# Nanobody mutations at the surface of a histidine kinase/HSP90-like ATPase domain

The surface this nanobody covers is made up of beta strands, a neighbouring helix and a loop rich in charged residues. It belongs to a histidine kinase/HSP90-like ATPase domain-containing protein from a Thermoleophilaceae bacterium. All structures and effects on binding described here are computed predictions, not measurements.

Target sequence, possibly one domain of the protein: MPPDARPEARREASPSVALEVPAGAEFEPLVRLVLGGVGARAEMALEDLDDLQLAVERLLAEAASDGRTRLTCDVRPGSVRTRVGPLRADVIATALQGDEPPPEELGLRRVLETVVDSFGVEPDADRVDDNVVVVLEKRVRDA

Starting nanobody (VHH): DVQLQASGGGSVQAGGSLRLSCVASQNISSFLFMGWYRQVPGSQRERVALINHGNIEYAGSVEGRFTISRDNAKNSIYLQMNNLKPEDSAVYYCRALYKRLYWGQGTQVTVSS

Folding the sequences together gives this model.
Amino acid sequence: MPPDARPEARREASPSVALEVPAGAEFEPLVRLVLGGVGARAEMALEDLDDLQLAVERLLAEAASDGRTRLTCDVRPGSVRTRVGPLRADVIATALQGDEPPPEELGLRRVLETVVDSFGVEPDADRVDDNVVVVLEKRVRDA
Amino acid sequence: DVQLQASGGGSVQAGGSLRLSCVASQNISSFLFMGWYRQVPGSQRERVALINHGNIEYAGSVEGRFTISRDNAKNSIYLQMNNLKPEDSAVYYCRALYKRLYWGQGTQVTVSS
């Protein structure tokens, strides 16, 4: 899909990039590489890309479910929306609603609040199970 | 533990309306999402409507006919079901994510031709 279907101010569809890999630390470099490509396509500043990568890596490290990891990135006007899952619902809920750790220790909630502009939790669209998907919104600054 | 109590099911003729309610045993402002699901015997539960941080989603088969809403003061969500069709007949369940995933008891909706 072309990224821009012109006229200059109009877009018909945002491109979407999806990655599905087996769960596990050995596939983290591939996740990083895909996010790097998305960031380049969205013209993200390097600091913003690093923030997005940190958010995704923390989610996967703390809450990835057994089996597969799915990452979907949607480059939107002025932002990148990233869906990360399947993630264990109980781990995500505990991390996002539990007591905050001491300031020198960054828990998942504080990391997400610091490095992305907003986030939300959705049930897995494909399955009715004990997994969720975390949706991250990272804005892309105007040049 | 969170308890979710769904009510408002019943029998109506096609074209009729029903309003389902789901009351939580505690404050829902901290829930990560809530929603309505339904199940026809022999099938898996399917999502009907979802509400989370500012977003509402509907299954395509009910969009335009069903409306989910939330009342934090009453610790409740609702599903207004208009223009009901026989294929909407199912057991409807409330679902929430707080510290873990919770299901409410089902409430039966039956739509006759």

Residues are numbered sequentially along each chain, without an antibody numbering scheme. Each variant is made from and compared with the parent, the best design up to that point.

## 1. His53 to Ser, Gly54 to Leu and Lys99 to Asp

The variant combining His53 to Ser, Gly54 to Leu and Lys99 to Asp is predicted to be affinity-enhancing, and it becomes the parent. In CDR2, His53 only grazes target Gly120, whereas Ser53 hydrogen-bonds to the backbone of target Phe119. Leu54 rests against target Val135, where glycine has no lasting contact. Position 99, in CDR3, stays at the fringe of the target helix, and binder Leu32 picks up target Leu96.

A closer fit of CDR2 to the strands is a plausible cause, although the mutations are not tested separately.

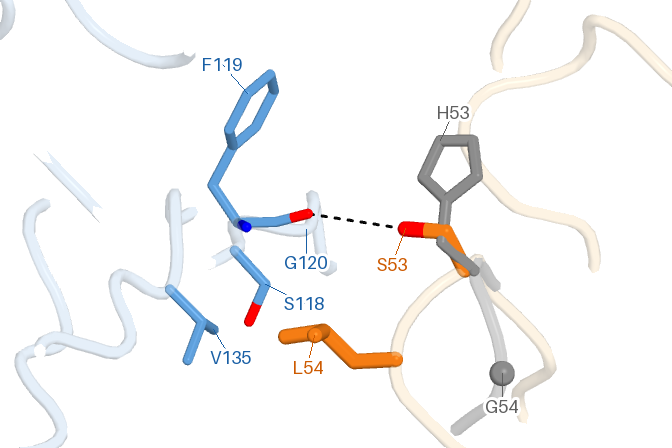
Gly54 to Leu and His53 to Ser near target Phe119, Gly120 and Val135, with the old binder laid onto the new pose, old side chains gray, new ones orange and target residues blue. Each close-up shows one of several predicted models, with close polar atoms joined by dashes; the text goes by what most predictions agree on, which may be fewer bonds.

## 2. Leu54 to His

For Leu54 to His, the computed verdict is destabilizing for binding, so leucine stays. Histidine gives up the contact with target Val135, instead hydrogen-bonding to target Ser118 and lying against target Phe119. Its neighbour, binder Ser53, loses its bond to the target backbone. These losses appear to outweigh the gains, which include a salt bridge from binder Arg95 to target Asp129.

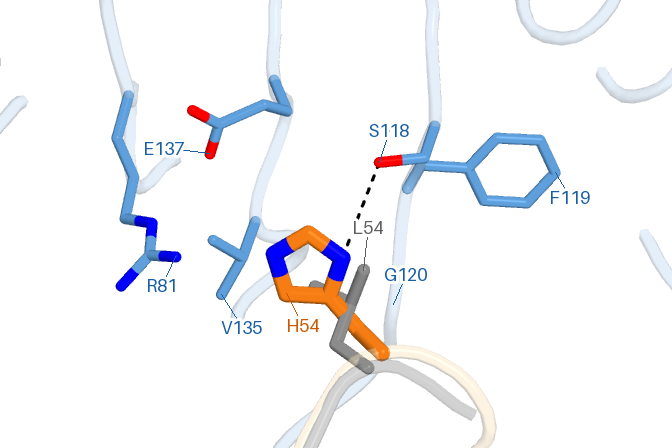
Leu54 to His, with target Ser118, Phe119, Gly120 and Val135.

## 3. Glu57 to Gln

Glu57 to Gln is expected to improve binding and is carried forward. This CDR2 glutamate forms a salt bridge with target Arg83, but it also sits close to the negative charge of target Glu122. Glutamine has about the same reach with no charge, and its amide donates a hydrogen bond to that target glutamate. Turning a repulsion into a hydrogen bond seems to be worth more than the salt bridge.

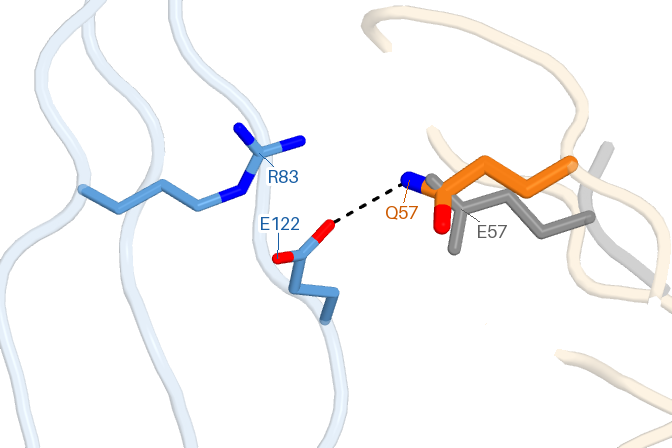
Glu57 to Gln beside target Arg83 and Glu122.

## 4. Gln57 to Tyr

With Gln57 to Tyr, the predicted affinity of the binder for the target falls, and the parent keeps glutamine. Tyrosine loses the hydrogen bond to target Glu122 and merely brushes target Asp126. Both side chains are neutral, which suggests that glutamine offers more than the absence of a charge: its polar group is in the right place.

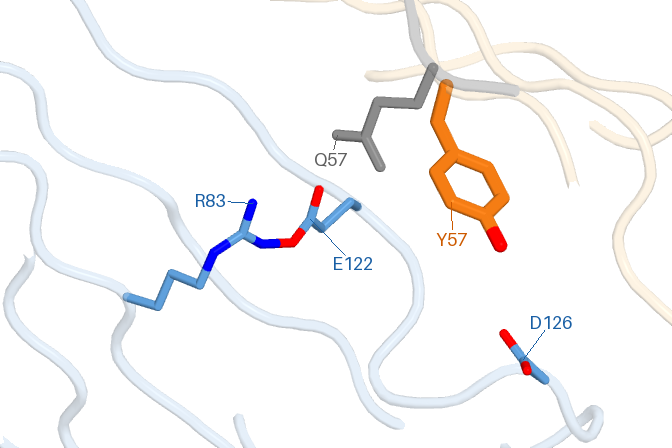
Gln57 to Tyr, with target Arg83, Glu122 and Asp126.

## 5. Tyr98 to Ser

The Tyr98 to Ser variant is modelled as affinity-preserving, and the parent is unchanged. The CDR3 tyrosine leans on target Gln97, while the much smaller serine only skims that residue and target Ala93. The ring's contact with the helix apparently contributes little.

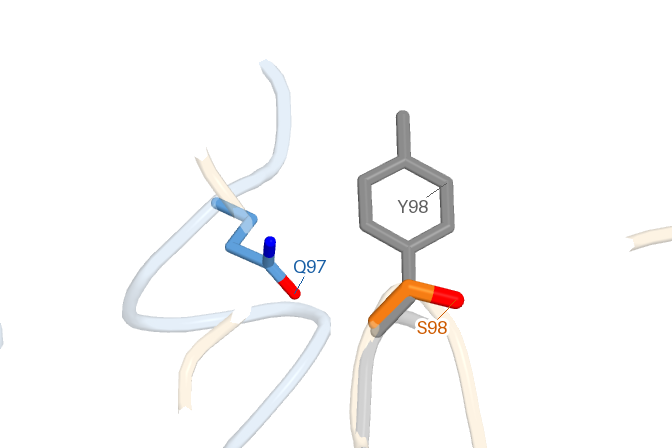
Tyr98 to Ser next to target Gln97.

## 6. Ile56 to Leu

The prediction for Ile56 to Leu is neutral for binding, and the mutation is not kept. Ile56, in CDR2, has no consistent partner on the target, whereas leucine reaches target Asp4 near the N terminus. Binder Arg95 and Leu101 also gain contacts with target Val128 and Asp129, respectively. Added contacts do not by themselves mean stronger predicted binding.

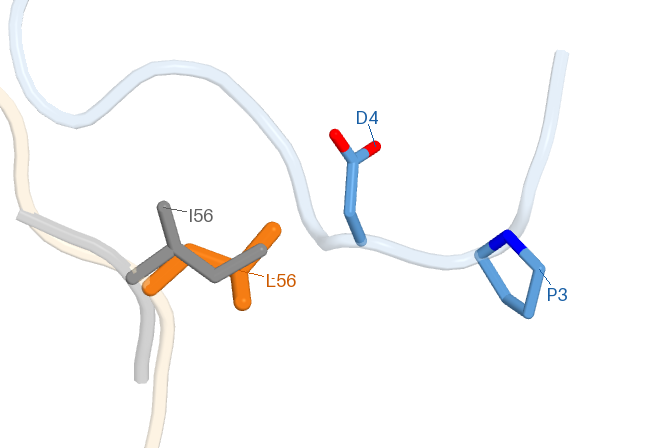
Ile56 to Leu near target Pro3 and Asp4.

## 7. Leu32 to Trp

Leu32 to Trp is expected to leave binding about as it is, so leucine remains. From CDR1, Leu32 spans the target's helix and strand, touching Ala93, Leu96 and Gln97 on one side and Val121 on the other. Tryptophan keeps target Leu96 and Val121 and adds target Phe119, while binder Leu97 also reaches target Val121. However, binder Ser30 and Tyr98 both let go of target Gln97. The site seems to accept a larger hydrophobic group, with gains on the strand offsetting losses on the helix.

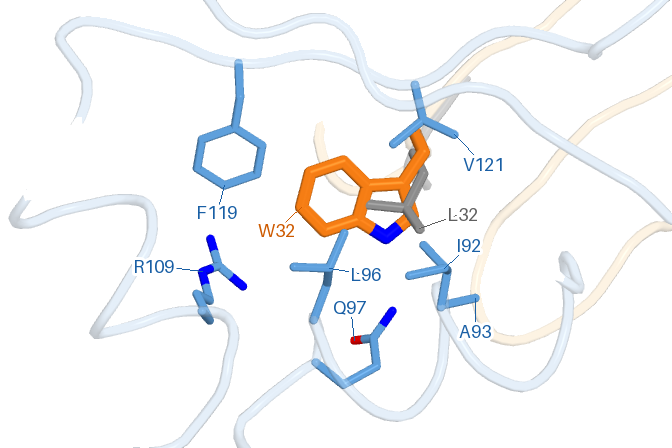
Leu32 to Trp among target Ala93, Leu96, Gln97, Phe119 and Val121.

## 8. Phe33 to Glu

With Phe33 to Glu, computed affinity falls sharply, and the variant is dropped. The CDR1 phenylalanine covers target Val121, Glu122 and Pro123, of which glutamate retains only the valine. The likely costs are the loss of a broad nonpolar face and the placement of a carboxylate on a largely hydrophobic patch near another acid. New hydrogen bonds from binder Arg95 and Trp103 to the target loop do not compensate.

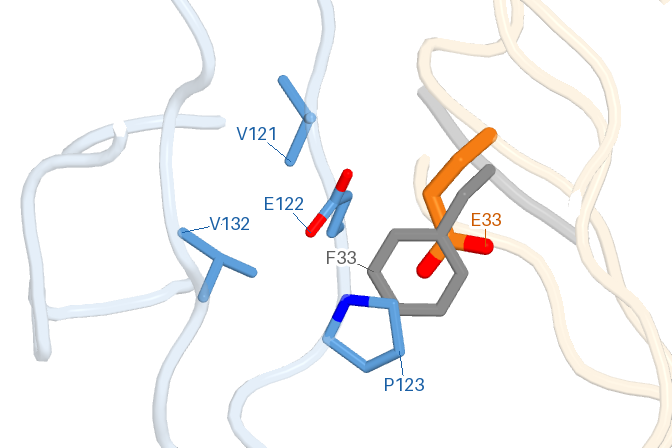
Phe33 to Glu, with target Val121, Glu122, Pro123 and Val132.

## 9. Asp99 to Phe

The Asp99 to Phe variant is predicted to preserve affinity, and the parent retains aspartate. Asp99 makes only glancing contact with the helix, while phenylalanine lies against target Thr94, Gln97 and Gly98. Framework residues Gln44 and Arg45 gain contacts with the target loop, but the backbone of binder Ser30 loses its hydrogen bond to target Gln97. These changes may cancel, or packing at this rim may simply matter little.

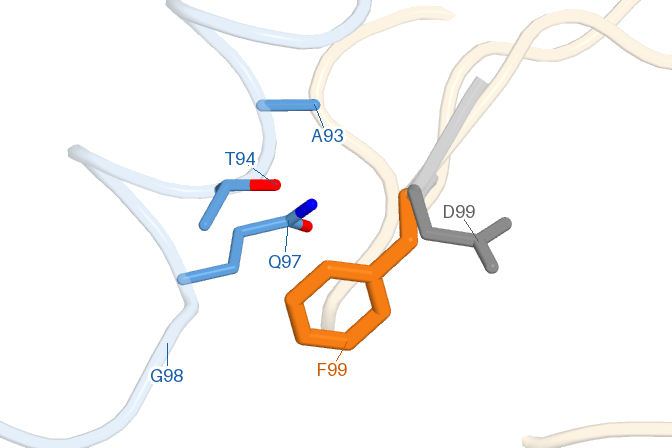
Asp99 to Phe near target Ala93, Thr94, Gln97 and Gly98.

## 10. Leu101 to Asp

For Leu101 to Asp, the computed verdict is stabilizing for binding, and this variant becomes the parent. The CDR3 leucine touches target Ala89 and Asp130, whereas aspartate has no persistent target contact. Elsewhere, framework Arg47 settles against target Asp126, and their backbones form a hydrogen bond. The contacts at position 101 do not explain the gain, though releasing them may let the target loop sit better against the framework.

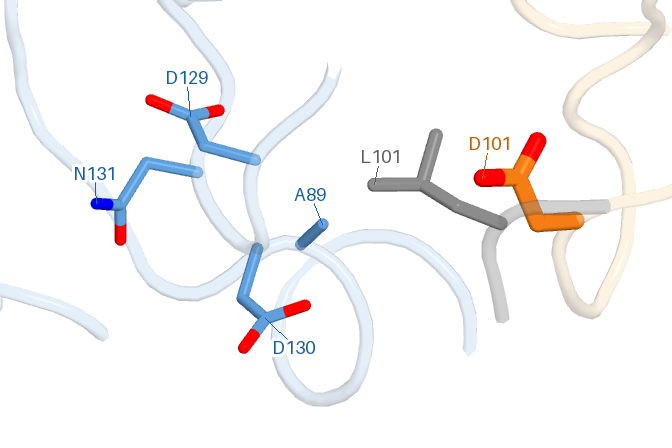
Leu101 to Asp, with target Ala89, Asp129, Asp130 and Asn131.

## 11. Leu32 to Pro, Phe33 to Tyr and Leu50 to Ser

Together, Leu32 to Pro, Phe33 to Tyr and Leu50 to Ser are expected to weaken binding greatly, and none is kept. Proline holds on to target Leu96 and Val121 but loses target Ala93 and Gln97. Tyrosine covers the same residues as phenylalanine. In CDR2, Leu50 lies on target Glu122 and Pro123, while serine scarcely reaches the latter. Thinner packing at binder positions 32 and 50 is a reasonable explanation, but no single mutation can be blamed.

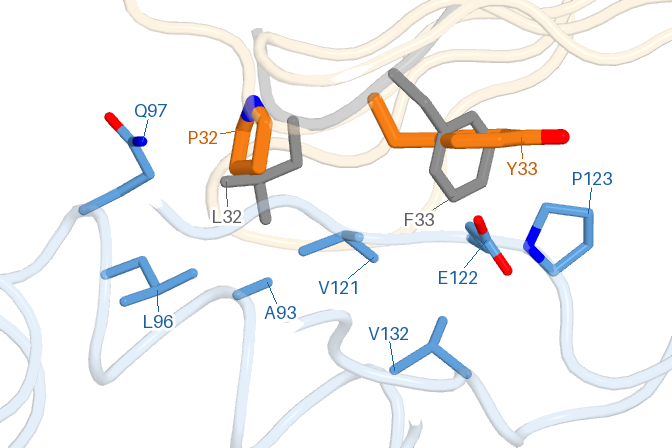
Leu32 to Pro and Phe33 to Tyr, with target Ala93, Leu96, Gln97, Val121, Glu122 and Pro123.

## 12. Leu50 to Phe

With Leu50 to Phe, modelled affinity stays about where it was, and the parent stands. Either side chain rests on target Glu122 and Pro123. Binder Asn55 takes over from Gln57 in hydrogen-bonding to target Glu122, and binder Ser53 loses its bond to the target backbone. There appears to be room for a ring here, but no net benefit.

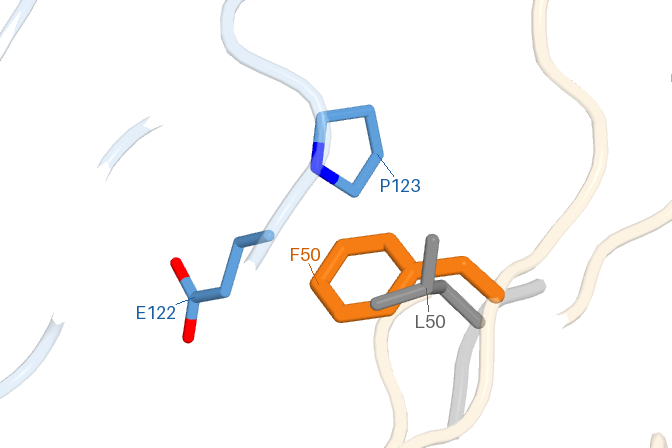
Leu50 to Phe beside target Glu122 and Pro123.

## 13. Phe33 to Leu, Asn52 to Glu and Leu54 to Glu

The variant with Phe33 to Leu, Asn52 to Glu and Leu54 to Glu is predicted to be strongly affinity-lowering and is set aside. It cannot be placed reliably on the target, so its contacts are unknown. In the parent, all three positions face the strands: Phe33 covers target Val121 through Pro123, Asn52 hydrogen-bonds to the backbone of target Val121, and Leu54 lies across target Phe119, Gly120 and Val135. Removing the ring while adding acids plausibly disrupts this patch, though the individual effects cannot be separated.

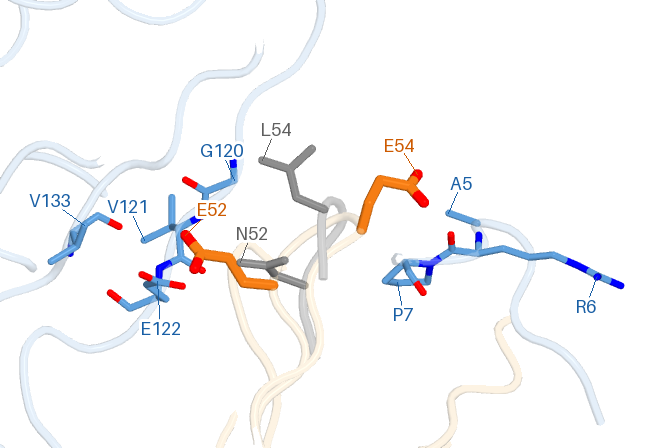
Leu54 to Glu and Asn52 to Glu, with the variant laid onto the parent's pose, near target Gly120, Val121 and Glu122.

## 14. Leu32 to Ala

The prediction for Leu32 to Ala is strongly destabilizing for binding, so leucine is retained. Alanine maintains none of leucine's contacts with the helix or strand, and the binder shifts. Binder Ser30, Leu50 and Leu54 lose their contacts with target Gln97, Glu122 and Gly120, respectively. Since tryptophan is tolerated, position 32 probably needs enough hydrophobic bulk to anchor the pose.

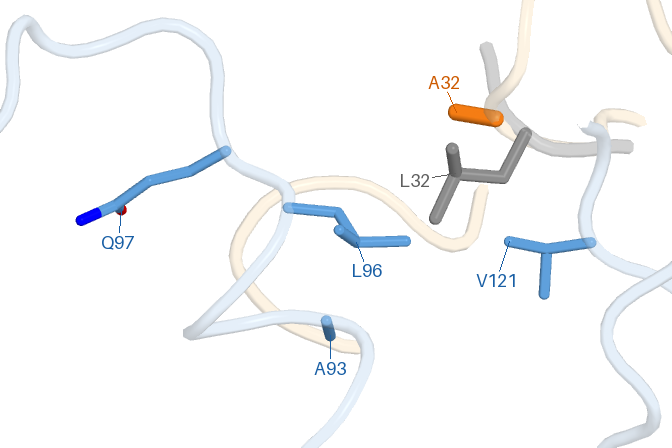
Leu32 to Ala, with target Ala93, Leu96, Gln97 and Val121.

## 15. Leu97 to Ser

Leu97 to Ser is expected to weaken binding severely and is not adopted. The CDR3 leucine sits against target Ala93, while serine finds no stable partner. The effect is larger than this modest contact would suggest. Leucine may also shield the adjacent hydrophobic patch from water or help shape CDR3.

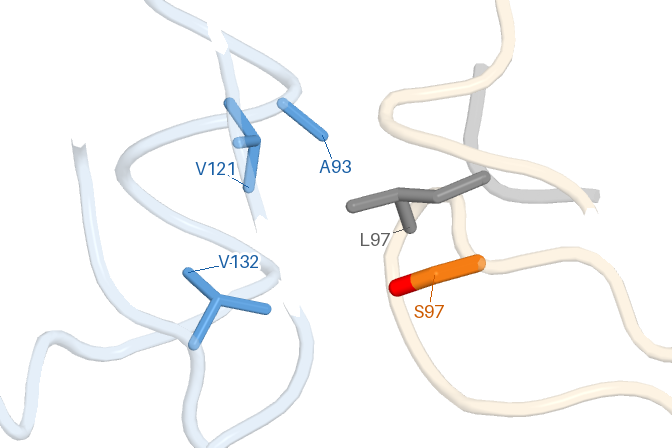
Leu97 to Ser near target Ala93, Val121 and Val132.

## 16. Phe31 to Ala, Leu54 to Gln and Leu97 to Phe

With Phe31 to Ala, Leu54 to Gln and Leu97 to Phe, predicted affinity falls, and the parent is kept. Position 31, in CDR1, only grazes target Gln97 in either form. Gln54 preserves leucine's packing and adds hydrogen bonds to target Ser118 and the backbone of target Val135. Phe97 leaves target Ala93 for target Ala89 and Val132.

The binder shifts, pulling framework Tyr37 away from target Val128 and framework Arg47 away from target Asp126. This looser hold on the loop may outweigh the new bonds, but which mutation causes it is unresolved.

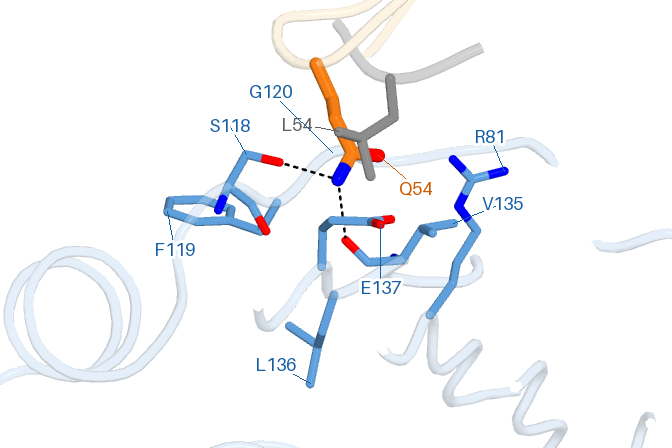
Leu54 to Gln, with target Ser118, Phe119, Gly120 and Val135.

## The resulting design

The best design is variant 10, which is predicted to bind far better than the starting nanobody. It carries His53 to Ser, Gly54 to Leu, Glu57 to Gln, Lys99 to Asp and Leu101 to Asp.

Final sequence: DVQLQASGGGSVQAGGSLRLSCVASQNISSFLFMGWYRQVPGSQRERVALINSLNIQYAGSVEGRFTISRDNAKNSIYLQMNNLKPEDSAVYYCRALYDRDYWGQGTQVTVSS

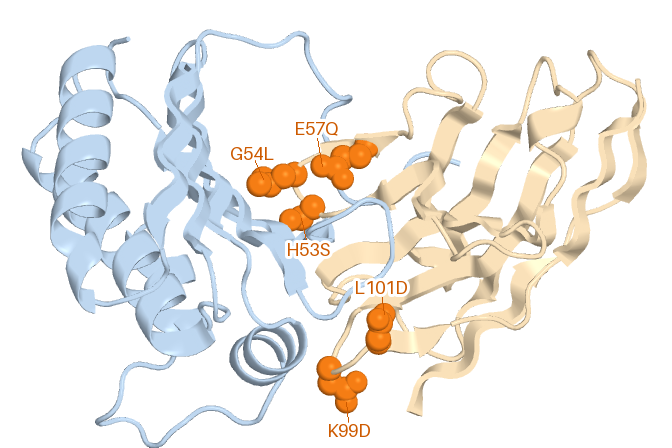
The whole final complex, with the target pale blue, the binder pale orange and the side chains that differ from the start as orange spheres.

## What this target wants from a binder

The predictions favor a hydrophobic centre where the target's helix meets its strands. On the binder, that means a bulky nonpolar residue at 32, phenylalanine at 33 over target Val121 through Pro123, leucine or phenylalanine at 50, and leucine at 97 against target Ala93.

Around this centre, they favor neutral polar groups in CDR2, with Asn52 and Ser53 bonding to the target backbone and Gln57 to target Glu122, alongside Leu54 on target Val135. Aspartate is preferred to leucine at binder position 101. In the final model the framework holds the charged loop: binder Tyr37 and Trp103 meet target Val128, and binder Glu46 and Arg47 form salt bridges with target Arg127 and Asp126.

The predictions disfavor small side chains at binder positions 32 and 97, acids facing the patch around target Glu122, histidine at 54 and tyrosine at 57. Extra packing at the rim, from binder positions 56, 98 or 99, brings no clear predicted gain.